The site on the transcription antitermination protein NusB from Chloroflexota posed a problem of mixed chemistry. Its largely helical surface set nonpolar side chains (L26, F30, L34, L93, I126) among polar and charged ones (K20, S23, Q27, E31, S92), so a binder had to cover the former without stranding the latter.

Target sequence: MGVTQKPEIFTNMLRRNRSKGRSLALQTLFEIDLTKHHMDDVLGHLMVESDLDENHLKFAREIVFGVLDKKKQIDSLIAECATEREVGDLSSLDKSVLRMGILELLDFSDTPPKVVVNEAVELAKIYGSDNSYKFVNGVLGSVLQKLKIKE

Starting design, a 68-residue minibinder: SPDPKLAKALRESVHGGKPLTPEQKAEVDKQLTKAAKKFLDEQKAKGIKMNASLQDAKIYMFLVYSNQ

The binder faced the site mainly with its third helix and the preceding loop. All structures and effects on binding described here were computed estimates, and none was measured.

## Variant 1: D56R/F62Y

For the D56R/F62Y variant, binding to the target probably deteriorated sharply. In the binder's third helix, D56 had grazed target F30, L34 and S92, while F62 had packed against target I126 and Y127. No reliable complex emerged, and the two replacements could not be judged separately.

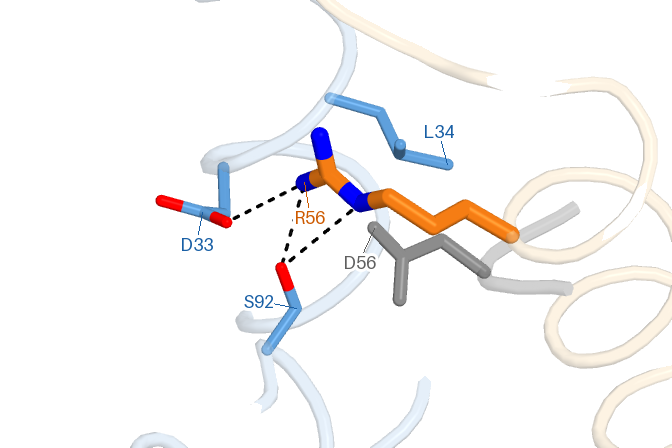
D56R beside target D33, L34 and S92, with the old side chain in gray, the new one in orange and target residues in blue. Dashes in these pictures mark polar contacts in a single prediction; the description keeps to bonds found in a majority of the models.

## Variant 2: D3N

Bearing D3N, the binder was predicted to bind with essentially unchanged strength. Neither residue at this N-terminal loop position held a steady contact, so the charge appeared unimportant. The starting design was kept.

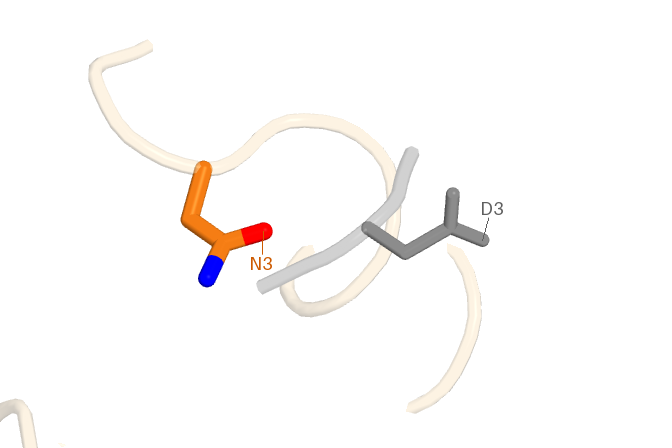
D3N, with the old binder laid onto the new pose and no target residue near enough to draw.

## Variant 3: A7M

Modeling suggested that, upon A7M, the binder gained affinity for the target. Neither side chain at this first-helix position touched the target consistently, leaving the gain unexplained by contacts. A7M was carried forward.

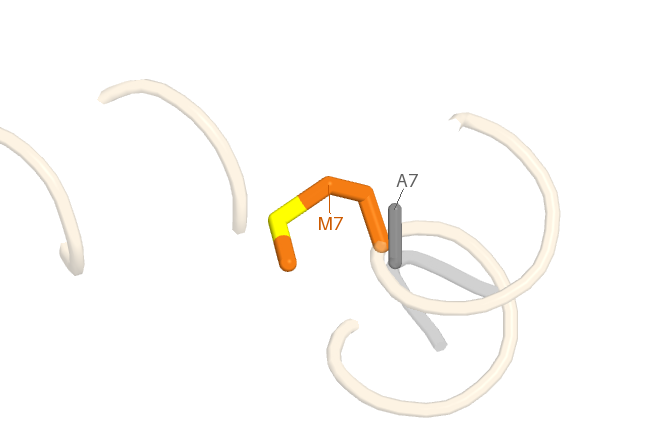
A7M, with no target residue close enough to show.

## Variant 4: I48V/S66I

The I48V/S66I variant, built from the best design so far, was the weaker predicted binder. Loop position 48 still only brushed target T35 and H37. In the third helix, I66 packed against target Y127 but lacked serine's hydrogen bond to it, and binder F39 and M50 left target T35. Either loss may have contributed.

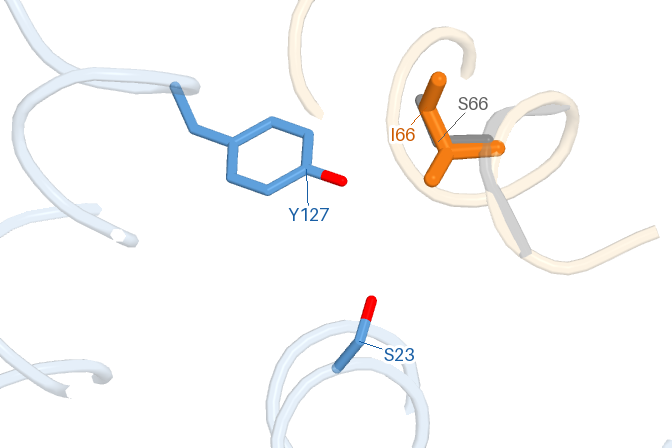
S66I with target S23 and Y127.

## Variant 5: L63Y

The sequence containing L63Y was expected to bind far more loosely. Binder L63 had nestled among target L26, Q27, F30 and Y127, and with tyrosine the pose became uncertain. The pocket presumably could not accommodate a larger ring bearing a hydroxyl.

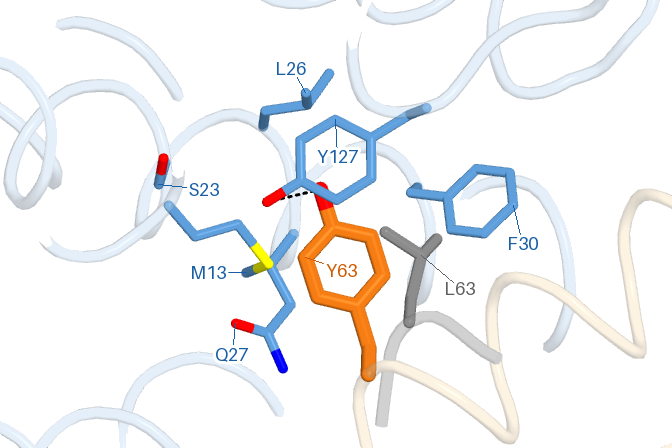
L63Y amid target M13, S23, L26, Q27, F30 and Y127.

## Variant 6: D56E/N67A

For D56E/N67A, predicted binding deteriorated greatly. Binder E56 traded packing on target L34 for a hydrogen bond to target S92. Near the end of the third helix, N67 had hydrogen-bonded to target K20, S23 and Q27 and packed against S23 and L24, whereas alanine barely reached the surface. Losing this network was a plausible cause, though it was not isolated.

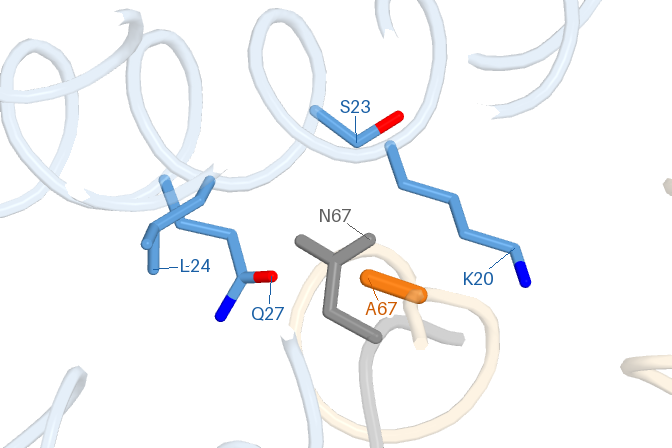
N67A with target K20, S23, L24 and Q27.

## Variant 7: N67L/Q68S

Bearing N67L/Q68S, the binder was computed to bind much less strongly. Binder L67 packed against target S23 and Q27 but formed none of asparagine's hydrogen bonds, and the terminal S68 lost a marginal contact with target K20. Together with variant 6, this suggested that nonpolar packing could not replace the amide.

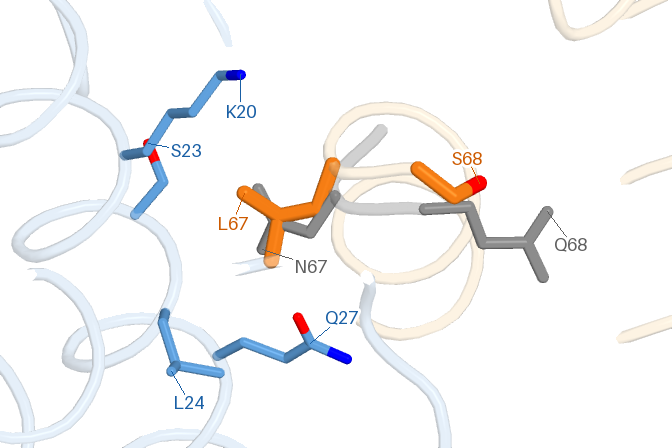
N67L/Q68S near target K20, S23, L24 and Q27.

## Variant 8: F39Y/A57R

Modeling indicated that, upon F39Y/A57R, the binder lost much of its affinity. F39, in its second helix, had rested on target T35, and A57, in its third, had skimmed target L34. Neither new residue kept a steady contact. Binder M50, V64 and N67 also lost packing, hinting at a wider disturbance from one or both replacements.

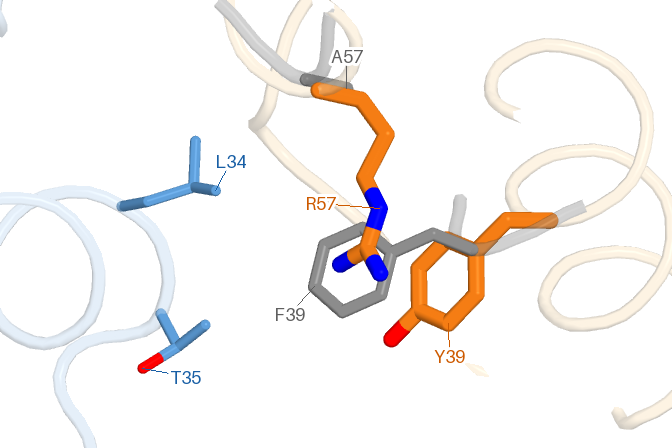
F39Y/A57R with target L34 and T35.

## Variant 9: Y60D

Built from the best design so far, Y60D was by far the weaker binder in the predictions. Binder Y60 had packed against target F30 and E31 and hydrogen-bonded to E31. Aspartate gave no dependable placement, probably because it removed the ring and brought a negative charge toward that glutamate.

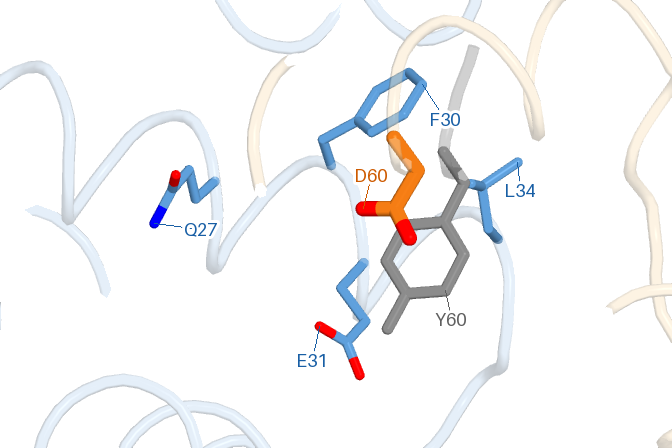
Y60D facing target Q27, F30, E31 and L34.

## Variant 10: I48T

The sequence containing I48T bound about as tightly in the model. Binder T48 packed against target T35, which isoleucine had barely reached, while binder F39 lost its contact there. The two changes may have offset each other, and I48T was not retained.

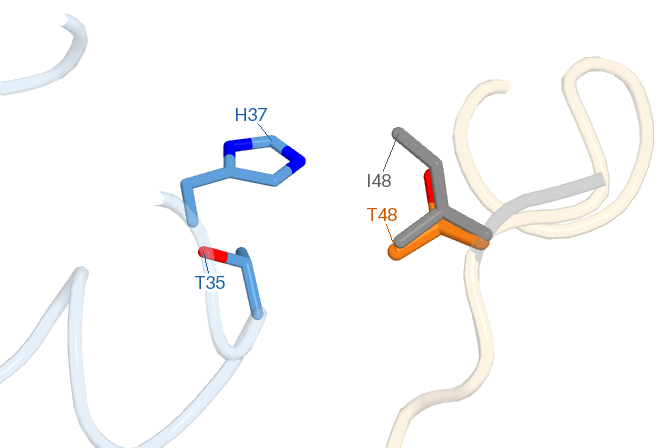
I48T beside target T35 and H37.

## Variant 11: D56G

For the D56G variant, binding probably deteriorated severely. Binder D56 had leaned on target L34, and glycine left the complex poorly defined. Besides removing the side chain, its flexibility may have destabilized the third helix.

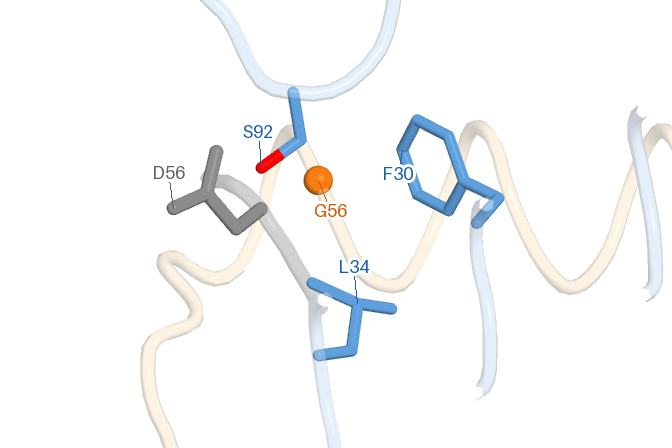
D56G with target F30, L34 and S92.

## Variant 12: A57P

Bearing A57P, the binder was expected to bind far less strongly. Binder A57 had scarcely touched target L34, yet proline yielded no credible pose. Proline lacks a backbone NH and likely distorted the main binding helix.

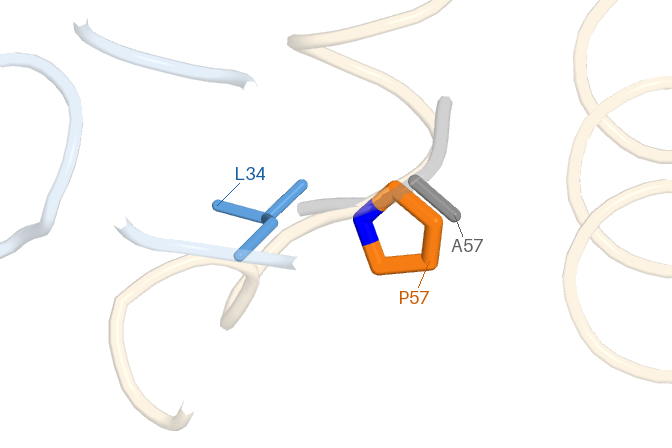
A57P near target L34, with the variant laid onto the earlier design's pose.

## Variant 13: M50N/F62K

Modeling suggested that, upon M50N/F62K, the binder gained affinity. In the loop, N50 exchanged methionine's packing on target T35 for a hydrogen bond to the backbone of target L34. Binder K62 gave up phenylalanine's packing on target I126 but hydrogen-bonded to its backbone, while still lying against target Y127.

Elsewhere, binder F39 replaced A52 and D56 against target L34, D56 gained a hydrogen bond to target S92, and binder S66 lost its bond to target Y127. Polar side chains may have suited the accessible target backbone, although neither replacement was tested alone. Both were carried forward with A7M.

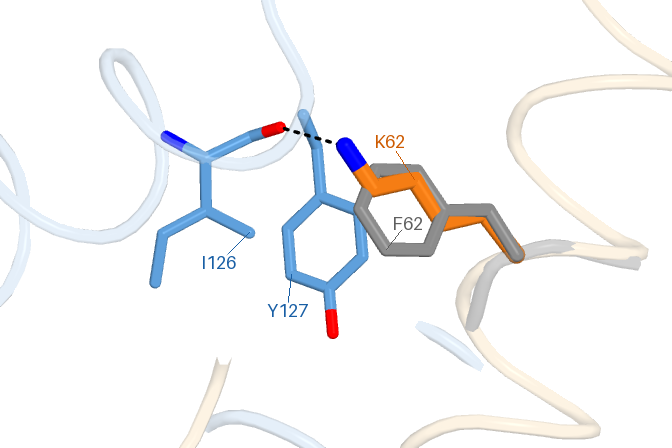
F62K with target I126 and Y127.

## Variant 14: D3N/S13G

The D3N/S13G variant, built from the new best design, was predicted to be neither stronger nor weaker. Neither binder position contacted the target steadily, before or after. Glycine thus seemed tolerable at this point in the first helix, but the pair was not kept.

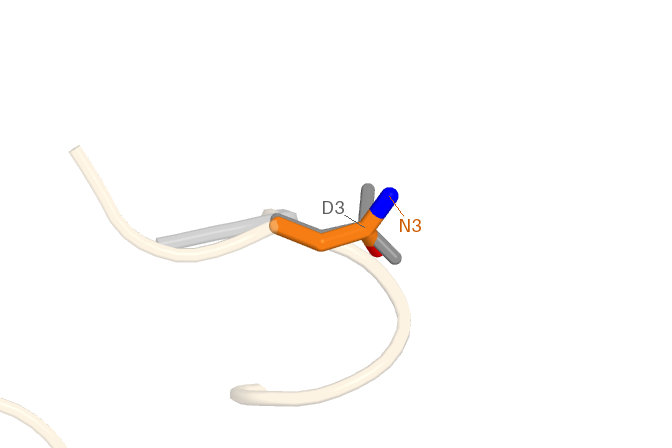
D3N, with no target residue within drawing range.

## Variant 15: A52G/V64D

The sequence containing A52G/V64D was computed to bind much more loosely. Loop position 52 still grazed target L34, and binder D64 replaced valine's packing on target Q27 with a hydrogen bond. However, binder D56 and N67 lost their bonds to target S92 and K20, respectively. A looser loop or a charge at the interface could have been responsible.

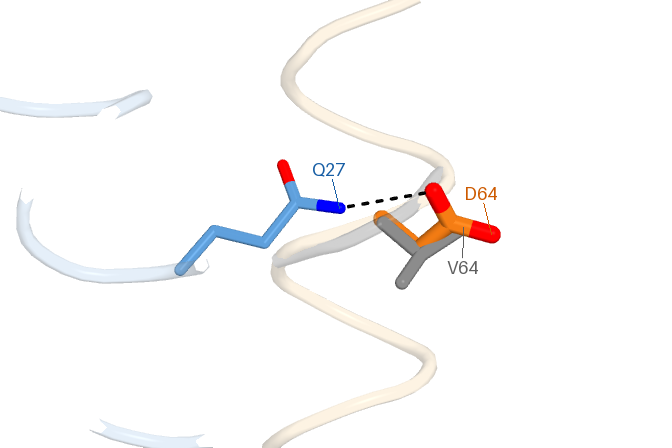
V64D beside target Q27.

## Variant 16: D3N

For D3N alone, now on the background containing A7M/M50N/F62K, binding probably persisted unchanged. The position again made no lasting contact, and the replacement was left out.

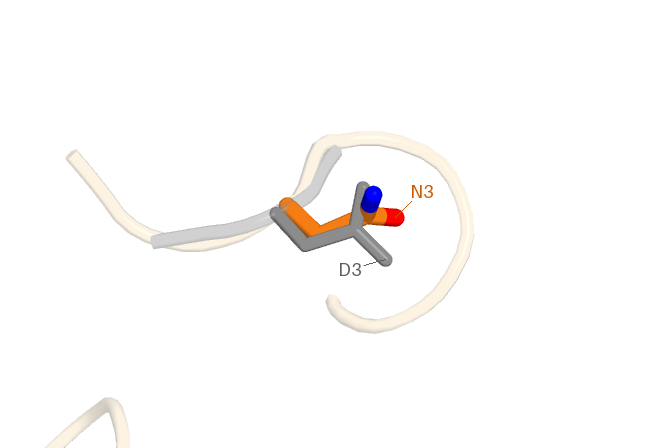
D3N, too far from the target for any of its residues to be drawn.

## Variant 17: F39Q/Y60R

Bearing F39Q/Y60R, the binder was predicted to bind less strongly. Binder Q39 lost phenylalanine's packing on target L34 and T35. R60 formed a salt bridge with target E31 and still touched F30, but lacked tyrosine's contacts with Q27 and L34. Binder N50 and D56 also lost their hydrogen bonds. The charge pair apparently did not offset these combined losses.

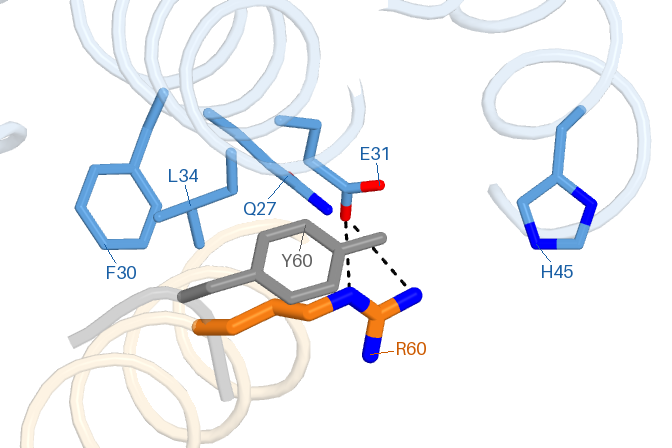
Y60R with target Q27, F30, E31, L34 and H45.

## Variant 18: D56S

Modeling indicated that, upon D56S, the binder retained its affinity. Serine only brushed target F30, L34 and S92 and lacked aspartate's hydrogen bond to S92, which therefore seemed dispensable. D56S was not adopted.

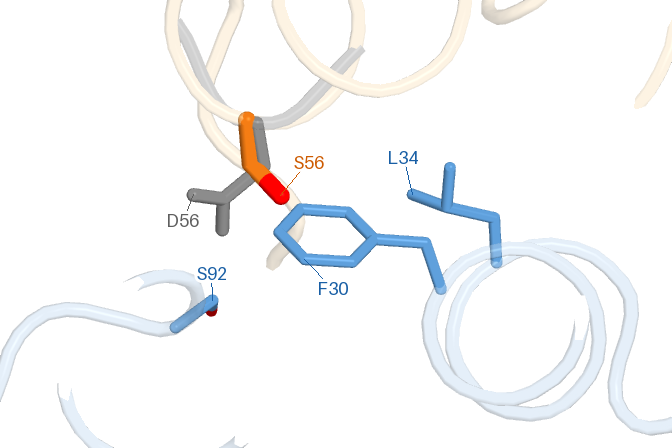
D56S near target F30, L34 and S92.

## The final design and the site's preferences

The best design overall was variant 13, carrying A7M/M50N/F62K. It had a confidently modeled interface and better predicted binding than the starting design.

Final sequence: SPDPKLMKALRESVHGGKPLTPEQKAEVDKQLTKAAKKFLDEQKAKGIKNNASLQDAKIYMKLVYSNQ

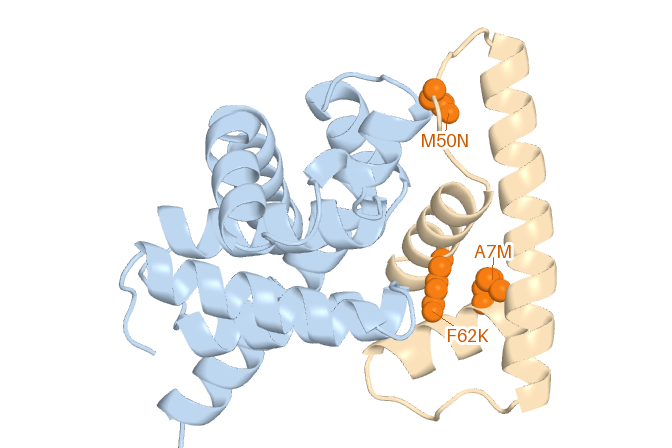
The whole final complex, with the target in pale blue, the binder in pale orange and side chains differing from the start as orange spheres.

The predictions favored an intact third helix with a hydrophobic center: binder I59 against target F30 and L93, L63 in the pocket beside F30 and Y127, and Y60 covering F30 while hydrogen-bonding to E31. Binder V64 on target Q27 and F39 on target L34 and T35 extended this packing, although neither was varied alone and I59 was never varied.

Around that center, the predictions favored hydrogen-bonding side chains: the amide of binder N67 toward target S23 and Q27 and, as a pair, N50 and K62 toward the backbone of target L34 and I126. Binder position 56 accepted the short polar residues aspartate and serine, and M7 helped without steady target contact.

The choices to avoid, by these predictions, were glycine at binder position 56, proline at 57, aspartate at 60, tyrosine at 63 and, less certainly, nonpolar residues at 67. A new hydrogen bond or salt bridge did not improve predicted binding in variants 6, 15 and 17, where established contacts were lost alongside it.